The target was an integrase zinc-binding domain-containing protein from the fungal family Psathyrellaceae, and the sequence used may represent just one domain of it. The binding site was mostly helical, with a few loop residues, and the binder was an antibody Fv made of heavy and light variable domains. All structures and binding effects here are computed estimates, which only experiments could confirm.

Target sequence: MMDKFLGPNTHEASAHNHFVENWYNWHTDHPHLDEALLSGCASYRAFQRYLSGDDIYLLPRNKFELESILRRYAHDAIHNAISQSRSPLQTGGYRRICHHAEQSIRDVLATDNNTQILLGLHRRNTTSTKASSPRKPSSTDRSIATT

Starting Fv: VH: EVQLVQSGPELKKPGASVKVSCKASGYTFTDYAINWVRQAPGQGLEWMGWINTKTGEPTYADDFKGRFVFSLDTSVSTAYLQISSLKAEDTAVYYCERLGKNSNWGQGTLVTVSS VL: DIQVTQSPSSLSASVGDRVTITCITSTDADFFLNWYQQKPGKVPKLLISGGTLLKPGVPSRFSGSGSGTDFTLTISSLQPEDVATYYCLQKGKDSATFGQGTKVEIK

Folding the sequences together gives this model.
Amino acid sequence: MMDKFLGPNTHEASAHNHFVENWYNWHTDHPHLDEALLSGCASYRAFQRYLSGDDIYLLPRNKFELESILRRYAHDAIHNAISQSRSPLQTGGYRRICHHAEQSIRDVLATDNNTQILLGLHRRNTTSTKASSPRKPSSTDRSIATT
Amino acid sequence: EVQLVQSGPELKKPGASVKVSCKASGYTFTDYAINWVRQAPGQGLEWMGWINTKTGEPTYADDFKGRFVFSLDTSVSTAYLQISSLKAEDTAVYYCERLGKNSNWGQGTLVTVSS
Amino acid sequence: DIQVTQSPSSLSASVGDRVTITCITSTDADFFLNWYQQKPGKVPKLLISGGTLLKPGVPSRFSGSGSGTDFTLTISSLQPEDVATYYCLQKGKDSATFGQGTKVEIK
């Protein structure tokens, strides 16, 4: 499942594997945290966490809510890595890492039908009513927007 | 290819000292930390600490601060664990581990402390 | 210091059963949780890095999941060669802690 969104040939998958495999040397060998590795790893972990579904309180209803969840998960991963690292960030590094992780998330969501797959992923085992009844995107969404 | 070969079993009396060696081969020794892990007979794994093989700086778990000393000889790619003032409760298998792309463990060194 | 609670302490299951082992950490462990297998009389073997990354040569029936403080190792169809004690390890900046282990047996 993960391979559909961030397959083994992506920067994010490589960054994740490098980071988790080299934790001890990573922390002792670098004067500063590697921003590209951390941002790629954070995006990868965000999608893994979403795919697990273990801690999603309210399922996202649209792309904006989905992206907001994934962004929160990426930020959590970044904060955790920073708190566990011996290496400091460069000046402005936190903001750059967050920006690049968020861009990676947006790029994945813009690819193929990934957003639709992820929005539908954790729905209850309802019938295939949505798949058997083509849905025009606008009218039901407008009526839901009463809040 | 990556191998960690530990020194042989030790039988010691309480109050003595022991030095366990862990010789690494098949990789650049200073690129990876060496962990030390203890397992008492019939018990679980217990992380003792690790040593930075570039700087020689050790980090010890709280229960292992004091009588336990990690050291290196980088010229022979070897890590050492020294235990002083041995107690019966130190009886265990002691492992060295290199954590990296693959996890590589030494074969373990049984240290037996008995009167 | 980091505390890690692993459950159950032991289990007995039939060949083909789905087996689930849980690891709860006192601090957020996302990137820094590993799973190890130790067969009787053998050295430990790393199965999973970072909560979910299956190591090369580990059978696909093994999987890791979870986030934050709650992590799970699953064996989808238990095999006789899976008889072992399983440990999680949380790594921190200056510390690491093994769970107490879960002994898995065939009944």
């Amino acid at each position: 499942m993960m391979d559909k969104f961030l397959g083994p040939n992506t920067h994010e998958a490589s960054a994740h594997n490098h980071f988790v495999e080299n934790w001890y040397n990573w922390h002792t060998d670098h004067p500063h945290l590697d921003e590209a590795l951390l941002s790629g790893c954070a995006s990868y972990r965000a999608f893994q966490r979403y795919l697990s579904g273990d801690d999603i309180y309210l399922l996202p209803r649209n792309k904006f809510e989905l992206e907001s969840i994934l962004r929160r998960y990426a930020h959590d991963a970044i904060h955790n890595a920073i708190s566990q690292s011996r290496s400091p960030l460069q000046t402005g590094g936190y903001r750059r890492i967050c920006h690049h992780a968020e861009q990676s998330i947006r790029d994945v969501l813009a690819t193929d039908n990934n957003t639709q797959i992820l929005l539908g992923l954790h729905r209850r085992n309802t019938t295939s009513t949505k798949a058997s009844s083509p849905r025009k995107p606008s009218s039901t969404d407008r009526s839901i927007a009463t809040t | 290819e990556v191998q960690l070969v530990q020194s042989g079993p030790e039988l010691k009396k309480p109050g003595a000292s022991v030095k366990v060696s862990c010789k690494a081969s098949g990789y650049t020794f200073t690129d990876y930390a060496i962990n030390w892990v203890r397992q008492a007979p019939g018990q679980g794994l217990e992380w003792m600490g690790w040593i930075n093989t570039k700087t020689g700086e050790p980090t010890y778990a709280d229960d292992f601060k004091g009588r336990f000393v990690f050291s290196l000889d980088t010229s022979v790619s070897t890590a050492y664990l020294q235990i002083s003032s041995l107690k019966a409760e130190d009886t265990a298998v002691y492992y060295c581990e290199r954590l990296g792309k693959n996890s590589n463990w030494g074969q373990g060194t049984l240290v037996t402390v008995s009167s | 210091d980091i505390q890690v609670t692993q459950s159950p302490s032991s289990l007995s299951a039939s060949v083909g059963d789905r087996v689930t082992i849980t690891c709860i950490t006192s601090t957020d462990a996302d990137f820094f949780l590993n799973w190890y297998q130790q067969k009787p009389g053998k050295v430990p073997k790393l199965l999973i890095s970072g909560g979910t990354l299956l190591k090369p040569g580990v059978p696909s029936r093994f999987s890791g999941s979870g986030s934050g403080t709650d992590f799970t190792l699953t064996i989808s169809s238990l095999q006789p060669e899976d008889v072992a004690t399983y440990y999680c390890l949380q790594k921190g900046k200056d510390s690491a802690t093994f769970g107490q282990g879960t002994k898995v047996e065939i009944k």

Residues are numbered sequentially along each chain, without an antibody numbering scheme. Binder residues are labelled heavy or light, and the others belong to the target.

In the starting model, the heavy chain lay against target Y24, N25, T28 and D29, while also reaching E21 and R86. The light chain covered a largely nonpolar patch that included F19, V20, W23, C41, A77 and A81, along with polar neighbours such as R45, Q48 and Q84. This design served as the first lead, and each trial was compared with the current lead.

The first trial combined heavy L99Q, light F31L and light D94N, and computed binding stayed about the same. Heavy L99 in CDR-H3 had packed against target Y24, whereas the more polar glutamine only grazed E21, Y24 and N25. In CDR-L1, light F31 had touched F19, V20, C41, R45, A77 and A81, and the smaller leucine no longer reached the two alanines. Light position 94 in CDR-L3 brushed R86 with either side chain. The thinner packing carried no clear overall penalty in this combination, but the starting design remained the lead.

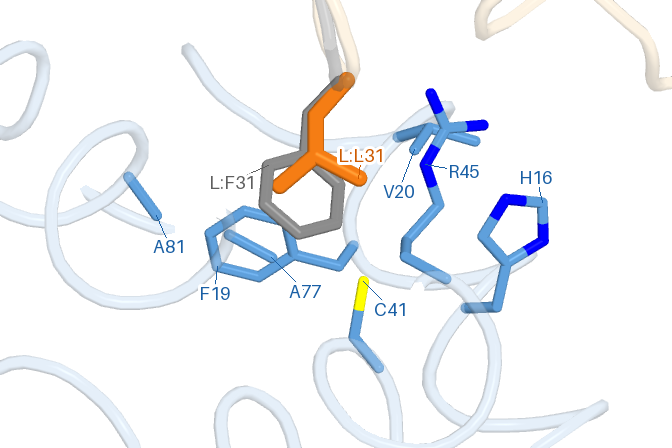
Light F31L near target F19, V20, C41, R45, A77 and A81, with the old side chain in gray, the new one in orange and target residues in blue. In every panel, a dashed line is a polar contact in that particular model; a bond that most other predictions lack is treated as absent in the text.

Heavy N52R, heavy L99N and light T52G together were predicted to be deleterious. Heavy N52 in CDR-H2 had hydrogen-bonded to target T28, heavy L99 had rested on Y24, and light T52 in CDR-L2 had hydrogen-bonded to Q48. The mutant could not be placed reliably on the target, so its contacts were unknown. Arginine is much longer than asparagine, asparagine is a poor stand-in for leucine's nonpolar surface, and glycine has no hydroxyl to offer. Any of these could have mattered, and all three mutations were dropped.

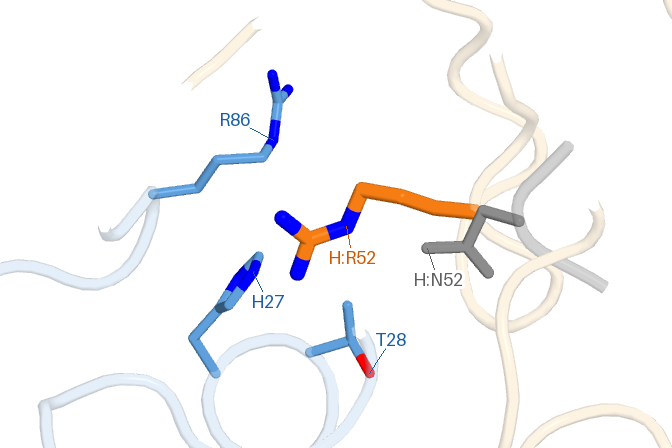
Heavy N52R with target H27, T28 and R86.

With light K91M alone, computed binding went up. This CDR-L3 position packed against target W23 and Y24 both before and after the mutation. Methionine is long and flexible like lysine but uncharged, so it probably preserved the fit while avoiding the cost of partly burying a charge beside two aromatic rings. This variant became the current lead.

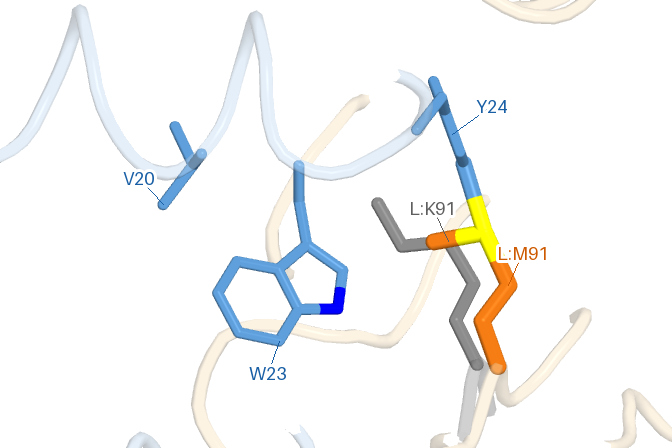
Light K91M beside target V20, W23 and Y24.

Light D94N, tried by itself, was predicted to be neutral. In the current lead the aspartate formed a salt bridge with target R86, while asparagine made no lasting contact. Elsewhere, heavy W50 gained packing on Y24, light F32 on F19 and light T52 on Q48. Either those gains compensated or the salt bridge was worth little, as is common for charge pairs exposed to water. The lead kept its aspartate.

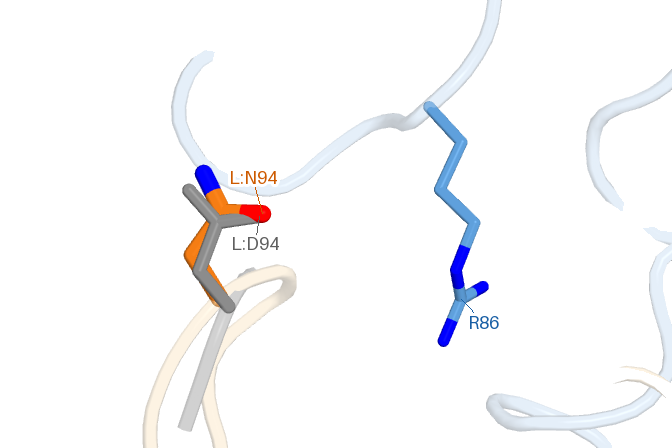
Light D94N and target R86.

The next trial brought together heavy Y32R, light G50L and light L53F, and computed binding fell sharply. Heavy Y32 in CDR-H1 had packed on target N25. In CDR-L2, light G50 had skimmed V20 and R45, and light L53 had lain against N17 and E21. No dependable binding arrangement emerged for the mutant. Both light-chain mutations added bulk close to the target, making crowding plausible, although the new heavy-chain charge could also have been responsible. None was retained.

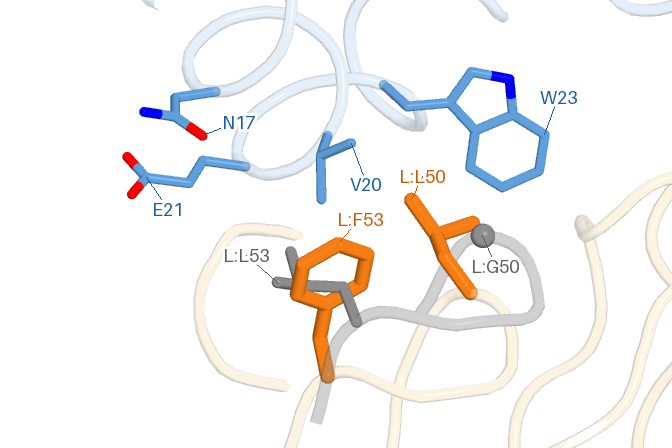
Light L53F and light G50L with target N17, V20, E21 and W23.

Light K93W was predicted to be strongly deleterious. The CDR-L3 lysine had packed on target Q84, with backbone hydrogen bonds linking this position to Q84 and R86. With tryptophan, the complex could no longer be modelled with confidence. A broad, rigid ring may have kept the loop from approaching closely enough for those bonds, and the lysine stayed.

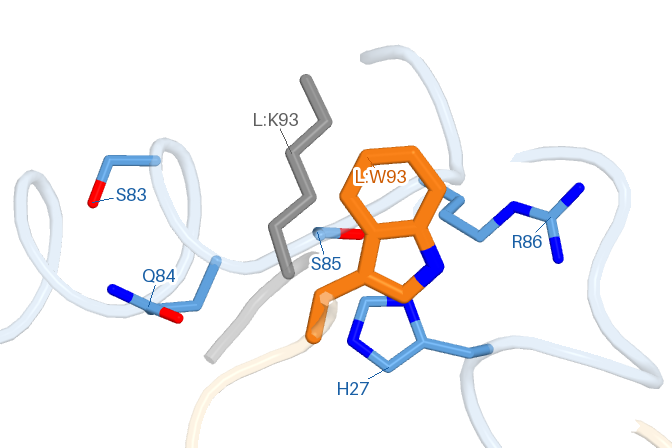
Light K93W near target H27, S83, Q84, S85 and R86.

For light F31Y, computed binding dropped steeply. The phenylalanine had nestled among target F19, V20, C41, A77, A81 and the side of R45, but the tyrosine variant had no convincing docked position. The only chemical difference was a hydroxyl at the ring tip. The likeliest inference was that this mostly nonpolar pocket lacked either room or a hydrogen-bond partner for it, which also fitted the tolerance of the smaller, nonpolar leucine in the first trial. The lead was unchanged.

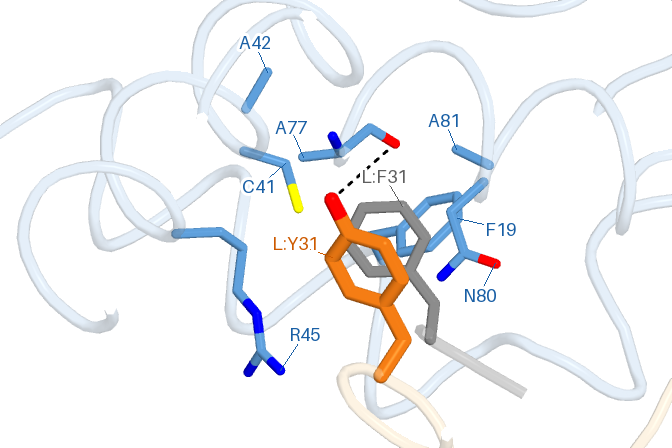
Light F31Y among target F19, C41, A42, R45, A77, N80 and A81.

Pairing heavy A33L with light D30V was predicted to be beneficial. In the current lead, heavy A33 in CDR-H1 had no consistent contact, whereas leucine packed on target Y24 and its backbone hydrogen-bonded to N25. Light D30 in CDR-L1 gave up a salt bridge with R45, and the valine packed against R45 and N80 instead. Light F32 and light T52 also gained packing on F19 and Q48 respectively, while heavy W50 lost its packing on R86. Added nonpolar contact seemed to outweigh the lost charge pair, though neither mutation could be credited separately. Both were carried forward.

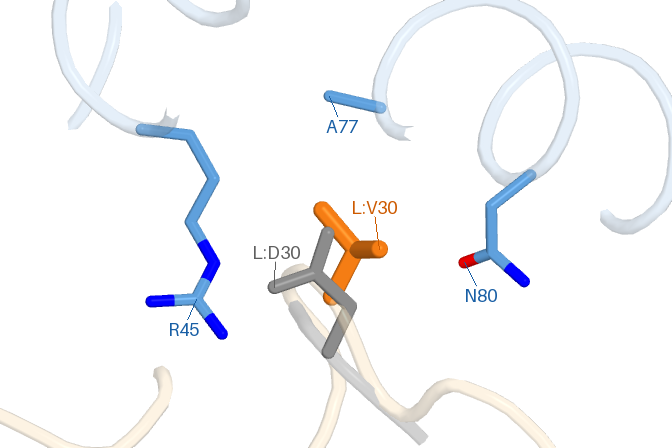
Light D30V with target R45, A77 and N80.

Computed binding went down with light K93Q. Glutamine kept the packing and backbone hydrogen bond to target Q84, but the backbone bond to R86 disappeared, and a new one formed between light G50 and R45. Since glutamine has the same backbone groups as lysine, the side chain presumably influenced how the loop sat. The contacts alone did not settle the cause, and the mutation was discarded.

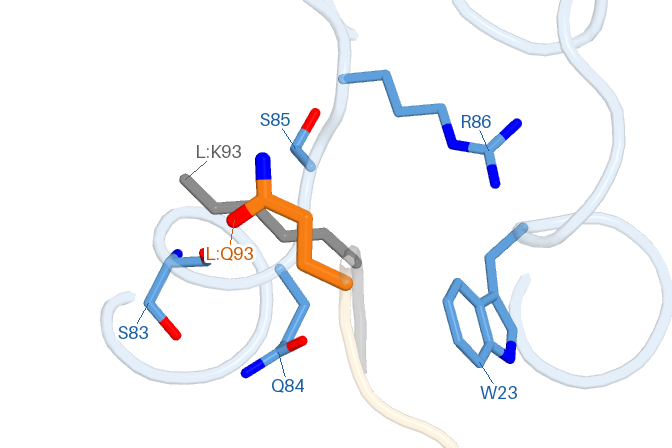
Light K93Q alongside target W23, S83, Q84, S85 and R86.

Heavy D31N left computed binding essentially unchanged. The CDR-H1 aspartate made only glancing contact with target N25, and asparagine was similarly marginal against N25 and D29. The backbone bond from light G50 to R45 appeared here too. Removing a negative charge near D29 might have eased repulsion, but the position seemed too peripheral for that to register. The current lead stood.

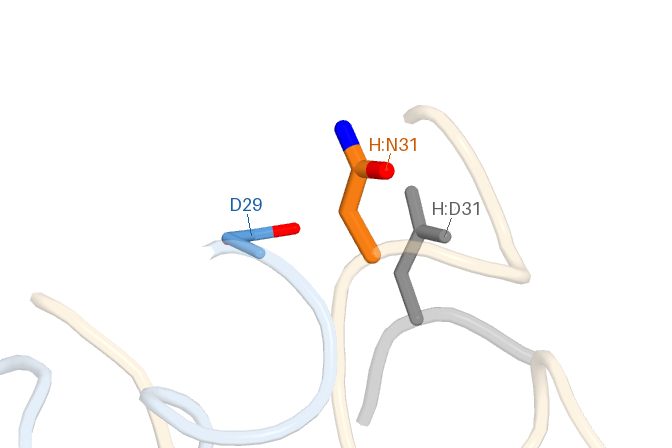
Heavy D31N and target D29.

Light G92S was predicted to be beneficial. Both glycine and serine at this CDR-L3 position only brushed target W23 and Q84, and light D94 lost its salt bridge with R86, so the contacts did not explain the gain. Serine allows less backbone freedom than glycine and may have steadied the loop between light M91 and light K93. The serine was adopted.

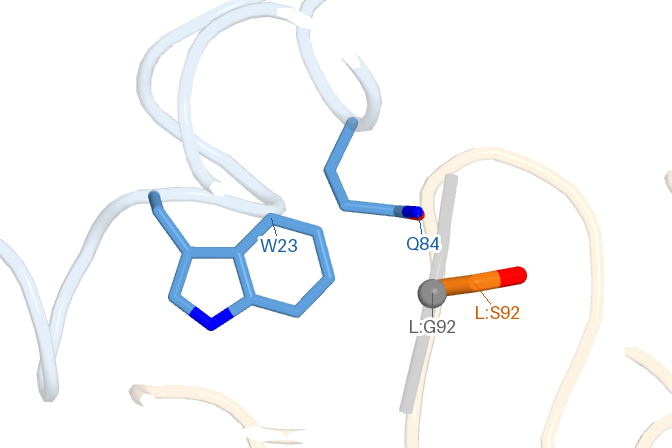
Light G92S next to target W23 and Q84.

When heavy F29I, heavy D31N and light G51A were introduced together, computed binding rose. Neither heavy position 29 in CDR-H1 nor light position 51 in CDR-L2 contacted the target consistently, before or after. Heavy N31 added faint contact with T28 and D29 to that with N25. Meanwhile, heavy N52 lost its packing on T28, heavy K54 its salt bridge with D29, and light V30 its packing on N80. These changes offered no direct explanation. Because heavy D31N had been neutral in an earlier lead, altered loop shape from the other mutations was a possibility, but an untested one. All three entered the lead.

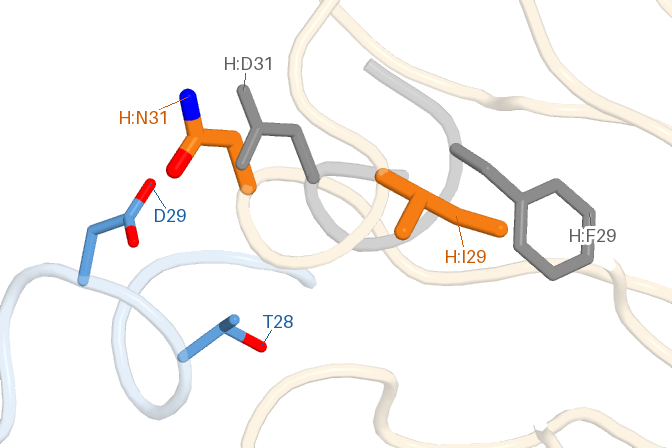
Heavy D31N and heavy F29I with target T28 and D29.

Light F31L combined with light T52G was predicted to be deleterious. Leucine still touched target F19, C41 and R45 but lost V20, A77 and A81. Glycine gave up the threonine's hydrogen bond and packing with Q48, and light D28 lost both kinds of contact with N80. Light F31L had been tolerated in another combination, whereas light T52G lowered computed binding in both combinations that included it. That cast suspicion on losing the threonine, although an underfilled pocket could have contributed. Neither mutation was kept.

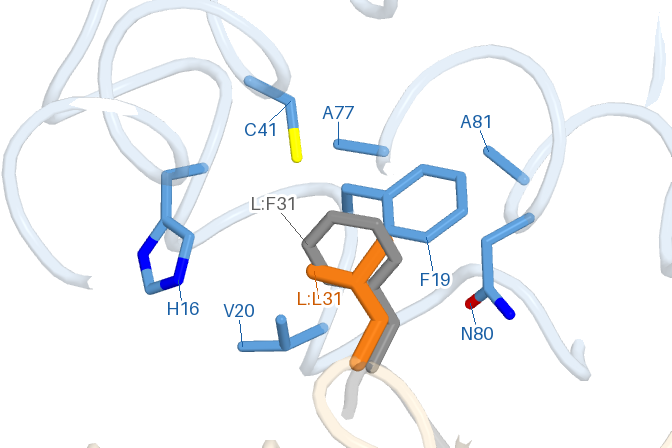
Light F31L amid target H16, F19, V20, C41, A77, N80 and A81.

Heavy Y32I with light K93L was predicted to be neutral. Heavy Y32 had only grazed target N25, and isoleucine did likewise with N25 and H27. Light L93 retained the lysine's packing on Q84 and R86 and the backbone bond to Q84, but lost the bond to R86. Unless the heavy mutation masked a penalty, neither that bond nor the positive charge was essential. Leucine may have mimicked lysine's hydrocarbon stem better than polar glutamine or bulky tryptophan did. The lead stayed as it was.

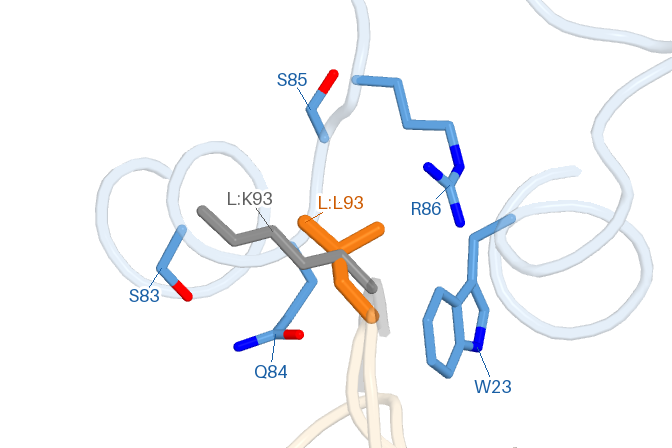
Light K93L near target W23, S83, Q84, S85 and R86.

The best design overall carried heavy F29I, D31N and A33L together with light D30V, G51A, K91M and G92S. Its computed binding was far above that of the starting Fv, and its interface was modelled with confidence.

Final Fv: VH: EVQLVQSGPELKKPGASVKVSCKASGYTITNYLINWVRQAPGQGLEWMGWINTKTGEPTYADDFKGRFVFSLDTSVSTAYLQISSLKAEDTAVYYCERLGKNSNWGQGTLVTVSS VL: DIQVTQSPSSLSASVGDRVTITCITSTDAVFFLNWYQQKPGKVPKLLISGATLLKPGVPSRFSGSGSGTDFTLTISSLQPEDVATYYCLQMSKDSATFGQGTKVEIK

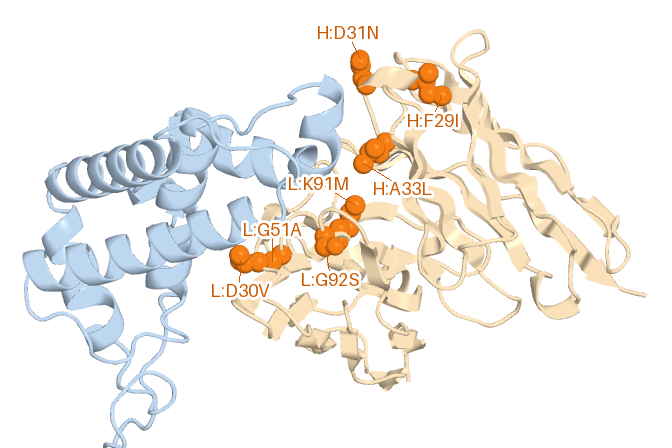
The whole final complex, with the target in pale blue, the binder in pale orange and side chains that differ from the start as orange spheres.

For this target, the predictions favored a nonpolar core: phenylalanine at light 31 in the pocket around F19, C41 and A81, light F32 beside it, and uncharged methionine at light 91 against W23 and Y24. The preferred design also placed heavy L33 and heavy L99 on Y24 and light V30 on R45. Around that core it kept light T52 bonded to Q48, light D28 to N80 and light K55 to E21, while lysine, or possibly leucine, suited light 93 against Q84 and R86. Serine was favored over glycine at light 92, and the salt bridges from light 30 and light 94 appeared expendable. The predictions argued most clearly against tyrosine at light 31 and tryptophan or glutamine at light 93. More tentatively, since these changes came only in combinations, they discouraged removing the light 52 threonine or adding bulk at light 50, light 53 and heavy 52.